# Mutating a nanobody against a COQ10 START domain protein

The target is a coenzyme Q-binding protein COQ10 START domain-containing protein. The site studied here spans several of its strands and nearby loops, mixing hydrophobic side chains, charges and accessible backbone.

Target sequence, possibly one domain of the protein: MKIHRQALVRFTPEQMFDLVNEVEAYPRRFAWCLGANVLEHDGQHLVARLDLRFAGVTQHFSTRNTLDRPHSIRMQFVDGPFDWLHGVWQFTPLGGSPPSGPAGHLPPQAGEGDIARPAAANTPQGCKVALDLDFEVSNRLTGFAFKLGFQKLADRMVDDFCAEAKRAYA

Starting nanobody: EVQLVESGGGLVQPGGSLTLSCAASGFTVSDAFMAWYRQAPGKKRELVAFIFSSGKITYMDSVKGRFTISRDNAKNSVYLQMNSLRAEDTAVYYCAATPEDSPRRSWGQGTLVTVSS

The predicted pose of the binder on its target:
């Protein structure tokens, strides 16, 4: 099954990346998460286990996440009630017009000492948050209730994180 | 192609021991997340023991202190030492692997363990 969801928020890519990557906070932020454990972390990779609950069914799954802050988190399947799973979070800057080609749109030379063109002038005014998820739930490992619950979670996950961003950063 | 071959299953009395072996080919066990699962009749397949590519190990609660997962990189194999076996440990035991570059889990064919008088 393939899921694509996206939303526009007025938070930076860094803020949204850090919110999604703060896996150990999920149990206090989301009702669908009973527990979260970071098992390995080396700055570029994070291996995490989540304990999920849907309609009284509890299951865990684990991913190895490759971190490219603030741009993306790629999730590779480690273990859980799936035949296969992989996914990508993407955080794309919006507005603020940072030069995508800095050579073409740098400030005028009238202030070569104009070093005060601050990071704020290049700071995105928002972020497109996107989740692409591709998975197959295993009938060998779990039942139909988890399959439906996980599909619903995957459909809502971007919205849940955007709502949490409003609460945490507003 | 990823292949996993389990061996070492059999009939054992309660309180006995068995060692299960899983020989892997098509990938290197130290570059994969390796696990043992089991499936009792009429039940879903469940995780027993897990060894991460880093070497970190986890067990299900009911087997802690009785079962030991280990990895032999030279033989490209994973083992499950099962001690103090109980009737509820009766199941088909499956080796499972998720290589680091793969979104897909691979399974062996299973080996039957029967704990009975």
């Amino acid at each position: 099954m393939k899921i694509h969801r996206q939303a526009l928020v007025r938070f930076t890519p860094e803020q949204m990346f850090d919110l999604v990557n703060e896996v150990e906070a999920y149990p206090r932020r989301f009702a669908w998460c009973l527990g979260a454990n970071v098992l390995e972390h080396d700055g570029q990779h994070l291996v995490a286990r989540l304990d999920l609950r849907f309609a009284g069914v509890t299951q865990h799954f684990s991913t190895r996440n490759t971190l490219d802050r603030p741009h993306s988190i790629r999730m590779q399947f480690v273990d859980g009630p799936f035949d296969w799973l992989h996914g990508v979070w993407q955080f794309t800057p919006l507005g603020g017009s940072p030069p995508s080609g800095p050579a073409g749109h740098l400030p005028p030379q009238a202030g070569e000492g104009d070093i005060a063109r601050p990071a704020a002038a290049n700071t995105p005014q928002g972020c497109k948050v996107a989740l692409d998820l591709d998975f197959e739930v295993s009938n060998r490992l779990t039942g139909f209730a988890f399959k439906l619950g996980f599909q619903k979670l995957a459909d809502r996950m971007v919205d849940d994180f955007c709502a949490e961003a409003k609460r945490a950063y507003a | 192609e990823v292949q996993l071959v389990e061996s070492g299953g059999g009939l054992v009395q309660p309180g006995g021991s068995l060692t299960l072996s899983c020989a892997a080919s098509g990938f290197t066990v130290s570059d994969a997340f390796m696990a043992w699962y089991r499936q009792a009749p009429g039940k879903k397949r469940e995780l027993v023991a897990f060894i991460f590519s880093s070497g970190k190990i986890t067990y299900m609660d009911s087997v802690k202190g009785r079962f030991t997962i280990s990895r032999d990189n030279a033989k490209n194999s994973v083992y499950l030492q099962m001690n103090s076996l109980r009737a509820e440990d009766t199941a088909v035991y499956y080796c499972a692997a998720t290589p680091e570059d793969s979104p897909r889990r691979s399974w062996g064919q299973g080996t039957l363990v029967t704990v009975s008088s």

All structures and binding changes came from a computational model's assessment of each variant's interface, not from measurement. Numbering is sequential along each chain rather than by an antibody scheme.

Initially, the nanobody's CDR1 and CDR2 loops set aromatic rings around target Val78, CDR3 reached target Phe77 and Asp79, and the framework met target Leu141. Each round mutated the best design so far, called the template, and was compared with it.

## Round 1: Arg105Phe

Modeling suggested that, with Arg105Phe, the binder lost much of its affinity. In CDR3, Arg105 had rested against target Phe77, formed a salt bridge with Asp79 and hydrogen-bonded to the backbones of Gly80 and Asp83. Phenylalanine offers packing but no charge or side-chain hydrogen bonds, which may be why the variant could not be placed reliably.

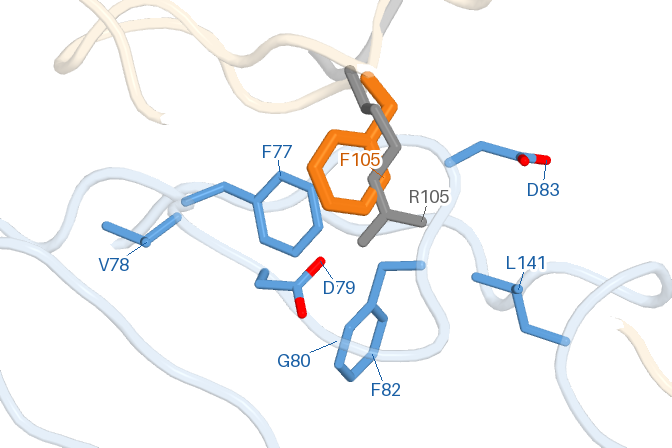
Arg105Phe overlaid on the template's pose near target Phe77 and Asp79, with the old side chain gray, the new one orange and target residues blue. Each close-up shows one of several predicted models, with close polar atoms joined by dashes; only those that persist from model to model count as bonds in the text.

## Round 2: Phe33Tyr

Carrying Phe33Tyr, the nanobody was predicted to bind more strongly, and it became the template. In CDR1, Phe33 had touched target Arg64 and Val78. Tyrosine, which adds a hydroxyl to the ring, kept only Val78, and binder Thr98 lost its hydrogen bond to that residue's backbone. These contacts do not explain the gain.

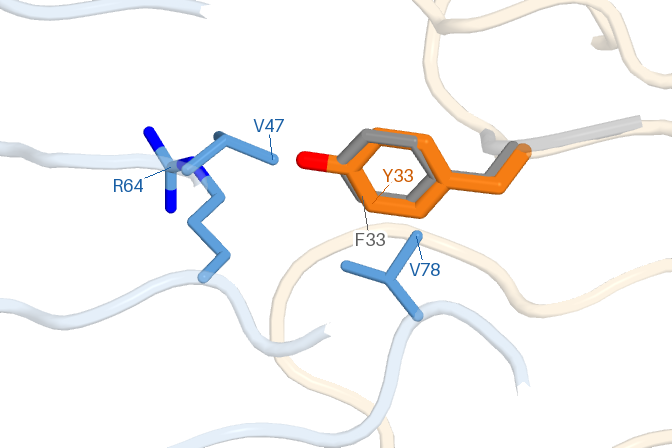
Phe33Tyr beside target Val47, Arg64 and Val78.

## Round 3: Arg104His

The computed effect of Arg104His was to weaken binding. The CDR3 arginine had lain against target Trp84, whereas the variant's placement was uncertain. Shorter and mostly uncharged, histidine may cover that aromatic ring less well.

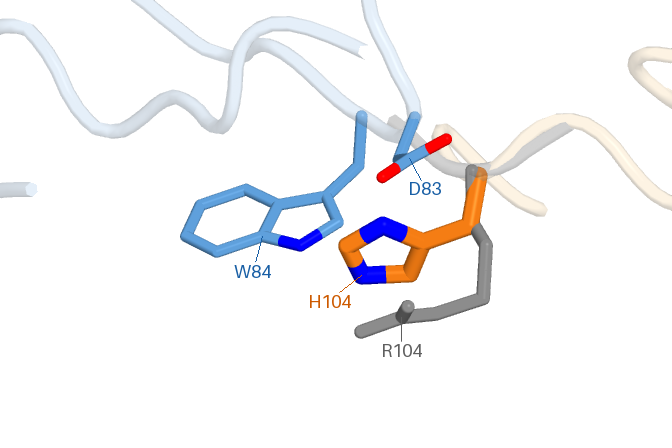
Arg104His overlaid on the template's pose near target Asp83 and Trp84.

## Round 4: Tyr33Val

The Tyr33Val substitution sharply reduced predicted affinity. Tyrosine had leaned on target Val78, and with valine no dependable complex emerged. Although hydrophobic, the short, branched side chain probably lacks a ring's reach.

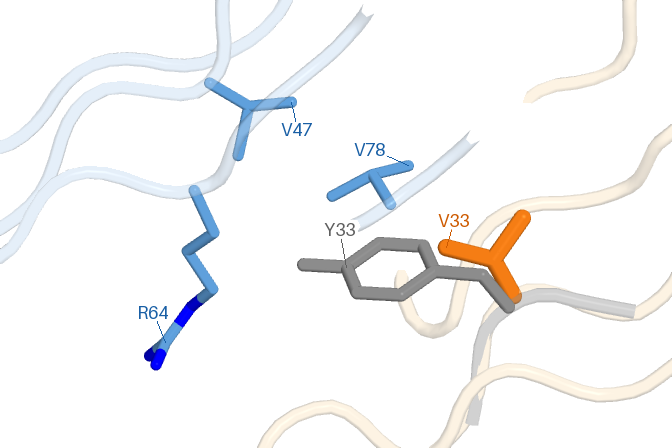
Tyr33Val overlaid on the template's pose near target Val47, Arg64 and Val78.

## Round 5: Phe52Asp, Asp101Asn and Arg105Val

Against the template, the variant with Phe52Asp, Asp101Asn and Arg105Val ranked far lower for predicted binding. Binder Phe52 had covered target Leu39, Val47 and Val78, binder Asp101 had grazed target Gln76, and Arg105 had held its network around target Asp79.

The model found no convincing arrangement. Putting a charge on a hydrophobic patch and removing a salt bridge could both be costly, but the three mutations' effects cannot be separated.

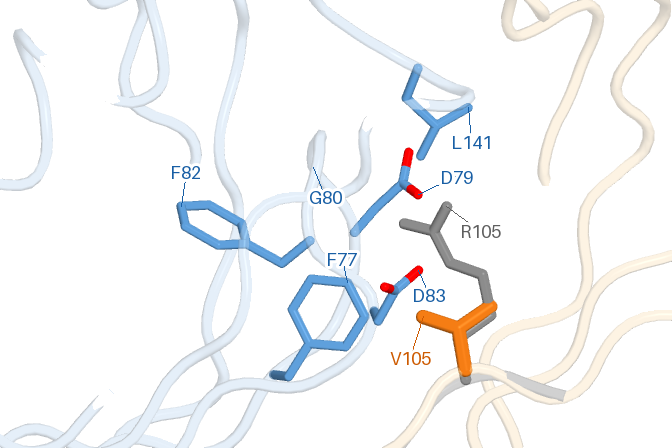
Arg105Val overlaid on the template's pose near target Phe77, Asp79 and Gly80.

## Round 6: Pro103Gly

The Pro103Gly variant's modeled affinity increased, making it the template. Glycine gave up proline's contact with target His86 but kept the backbone hydrogen bond with target Leu85. Its flexibility may have let CDR3 settle more comfortably along that strand.

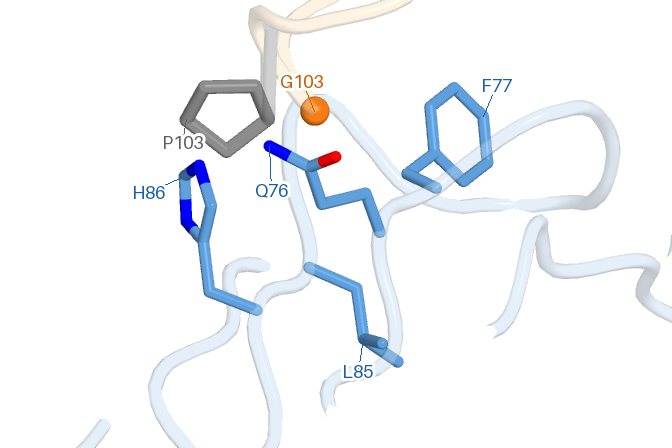
Pro103Gly beside target Leu85 and His86.

## Round 7: Phe50Val

Modeling suggested that Phe50Val cost the binder a great deal of affinity. This CDR2 ring had pressed against target Val78 and Asp79, and the variant had no well-defined binding position. The smaller valine probably left a gap at the center of the interface.

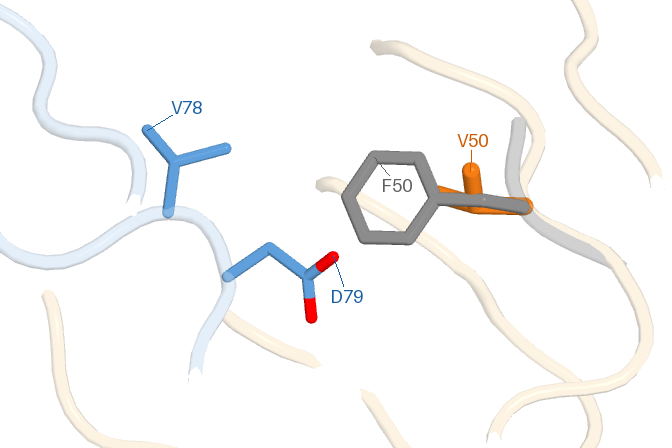
Phe50Val overlaid on the template's pose near target Val78 and Asp79.

## Round 8: Glu100Asp

Carrying Glu100Asp, the nanobody was expected to bind about as well as the template, which stayed unchanged. In CDR3, Glu100 had packed against target Arg64 and formed a salt bridge with it. Aspartate, one carbon shorter, made no consistent contact, suggesting that this pairing was dispensable here.

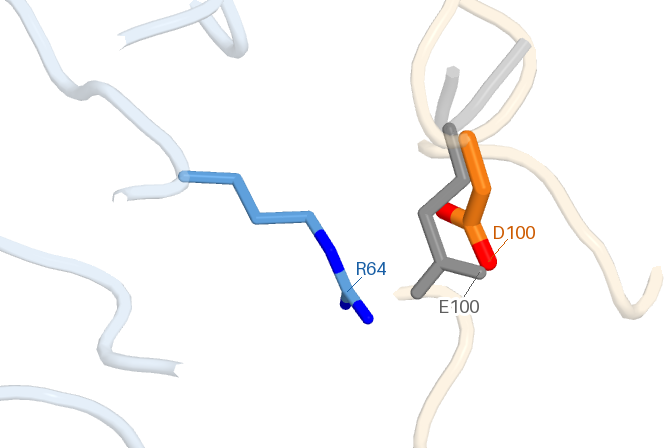
Glu100Asp beside target Arg64.

## Round 9: Asp31Thr, Tyr33His and Thr98Val

Together, Asp31Thr, Tyr33His and Thr98Val strengthened predicted binding, and all three entered the template. Binder position 31 had no lasting target contact before or after. His33 kept the contact with target Val78, Val98 kept the one with target Phe77, and binder Phe52 regained a contact with Val78.

Valine swaps threonine's hydroxyl for a methyl, which may suit Phe77's nonpolar ring, while histidine preserves a flat ring at 33. None was tested alone, so the credit belongs to the set.

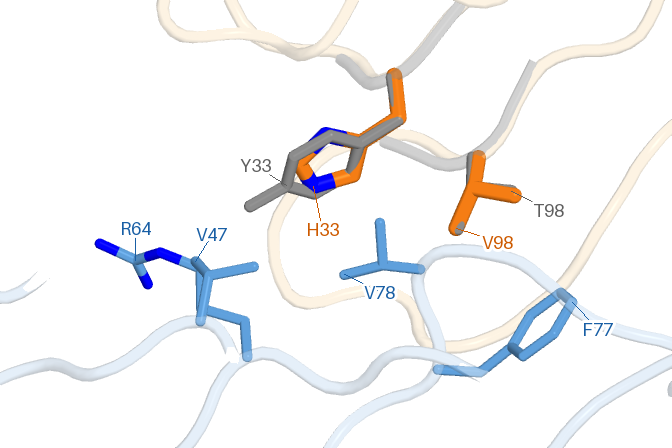
Tyr33His and Thr98Val beside target Phe77 and Val78.

## Round 10: Gly103Lys

The Gly103Lys substitution greatly reduced computed affinity. Glycine had bonded backbone to backbone with target Leu85, while the lysine variant could not be positioned with confidence. Such a close approach may leave little room for a long side chain.

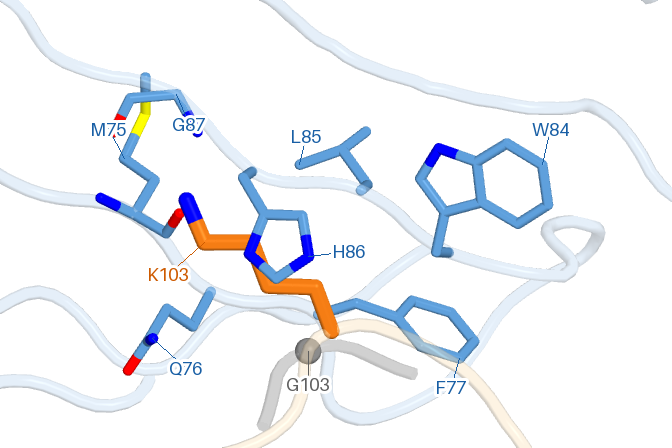
Gly103Lys overlaid on the template's pose near target Trp84, Leu85 and His86.

## Round 11: Gly103Pro

Compared with the template, Gly103Pro ranked lower for modeled binding. Proline kept the bond to target Leu85 and again touched His86. However, binder Glu100 stopped packing against target Arg64, and binder Asp101 lost its salt bridge to Arg64 and its backbone hydrogen bond to target Gln76. The rigid ring seemed to gain one contact at its neighbors' expense.

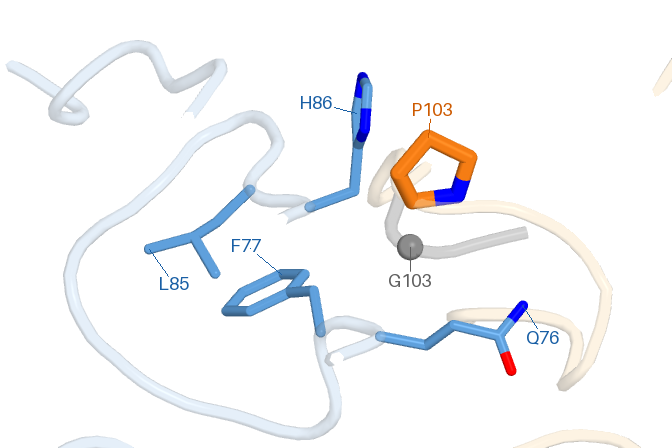
Gly103Pro beside target Gln76, Leu85 and His86.

## Round 12: Arg105Met

The Arg105Met variant's predicted affinity decreased steeply, and no trustworthy complex was obtained. Methionine could in principle mimic arginine's nonpolar stem against target Phe77, but it cannot replace the charged tip's bonds to target Asp79 and Gly80. Length alone appeared insufficient.

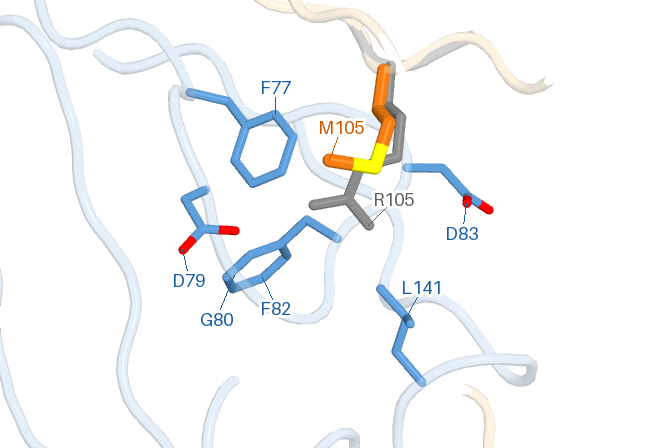
Arg105Met overlaid on the template's pose near target Phe77, Asp79 and Gly80.

## Round 13: Phe50Leu, Ser54Met and Arg104Tyr

Modeling suggested a large loss of affinity with Phe50Leu, Ser54Met and Arg104Tyr, and the nanobody docked differently. Its residue 50 moved from target Val78 and Asp79 to Leu39. Residue 54 traded a hydrogen bond with target Glu40 for a backbone bond to Asp79 and packing against Asp79, Gly80 and Leu141. Residue 104 left target Trp84 and only brushed Leu34 and Asn37.

The new contacts apparently did not make up for the old, though no single mutation can be blamed.

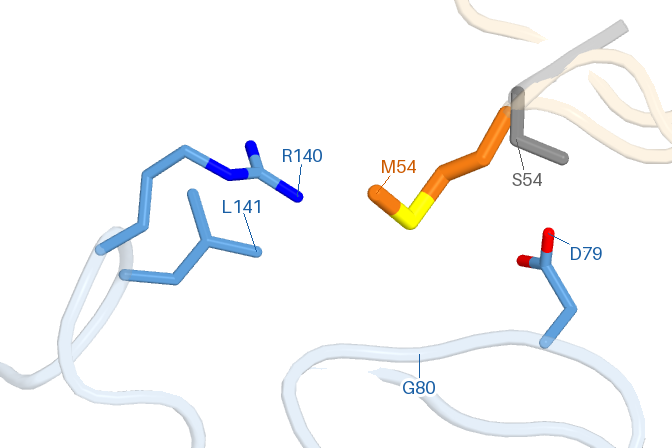
Ser54Met near target Asp79, Gly80 and Leu141, with the template overlaid on the new pose.

## Round 14: Arg105Gln

Carrying Arg105Gln, the nanobody was predicted to be a much weaker binder, and its position on the target was unresolved. Glutamine can donate hydrogen bonds, but it is shorter than arginine and cannot form a salt bridge with target Asp79. As with the other replacements here, the missing positive charge is a plausible cause.

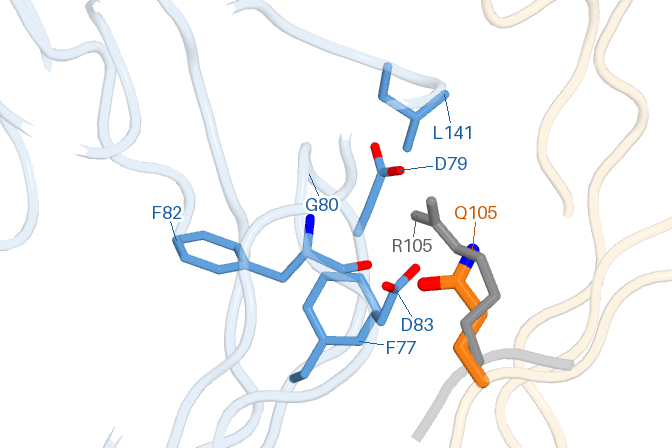
Arg105Gln overlaid on the template's pose near target Phe77, Asp79 and Asp83.

## Round 15: Gly103Leu

The computed effect of Gly103Leu was to weaken binding severely. Leucine touched target His86 but lost the backbone bond to Leu85. Binder Glu100 and Asp101 both lost their salt bridges to target Arg64, although framework Lys44 gained a contact with target Thr142. Bulk at 103 probably pushed CDR3 out of place.

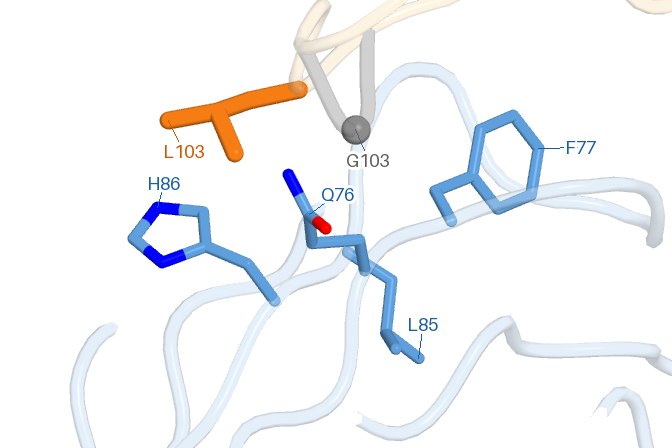
Gly103Leu beside target Leu85 and His86.

## Round 16: Lys56Leu

The Lys56Leu substitution reduced predicted affinity drastically, leaving no reliable binding geometry. This CDR2 lysine had only skimmed target Leu39 and Glu40. Its charge may have complemented Glu40, but such light contacts do not explain so large a drop.

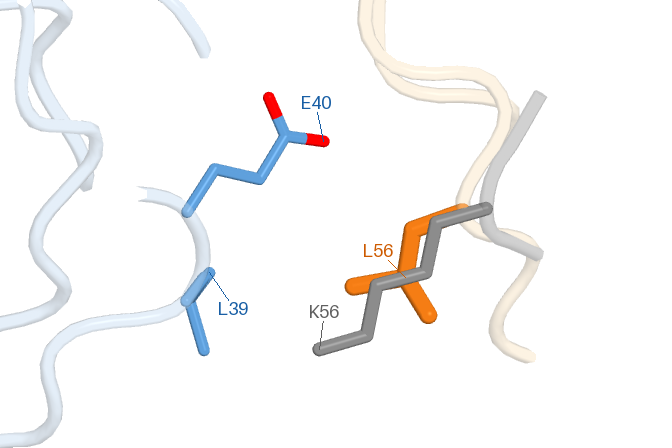
Lys56Leu overlaid on the template's pose near target Leu39 and Glu40.

## Asp31Thr, Phe33His, Thr98Val and Pro103Gly together

The best design was the template from round 9, which differed from the start by these four mutations. It ranked far above the start for predicted binding, and its modeled interface was moderately confident.

Final sequence: EVQLVESGGGLVQPGGSLTLSCAASGFTVSTAHMAWYRQAPGKKRELVAFIFSSGKITYMDSVKGRFTISRDNAKNSVYLQMNSLRAEDTAVYYCAAVPEDSGRRSWGQGTLVTVSS

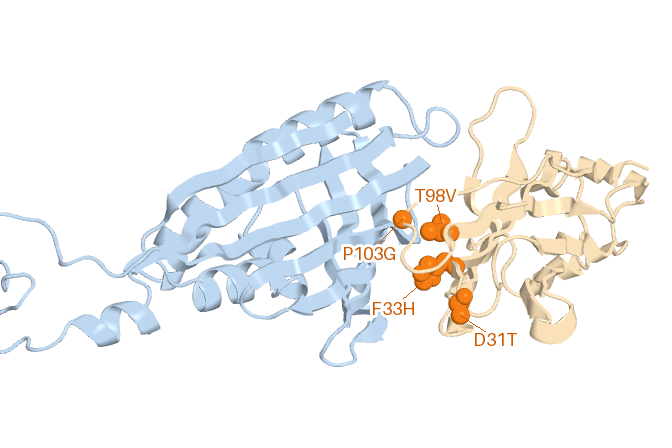
The final complex, with the target pale blue, the binder pale orange and side chains that differ from the start as orange spheres.

## What this target wants from a binder

The predictions most consistently favored arginine at binder position 105, where it could both lie against target Phe77 and pair with Asp79. Elsewhere in CDR3, they preferred glycine at 103, beside target Leu85's backbone, and arginine over histidine at 104, against target Trp84. Acidic residues at 100 and 101 faced target Arg64, though shortening Glu100 was tolerated.

Around target Val78, the models favored rings: phenylalanine at binder position 50 and tyrosine or histidine at 33. Histidine, like valine at 98, was supported only in combination, and Phe52 was never changed alone. Framework Tyr37, Lys44, Arg45 and Trp107 met the target's Leu141 loop but went untested.

The predictions argue against neutral replacements for Arg105, valine at 33 or 50, long side chains at 103, and leucine in place of Lys56.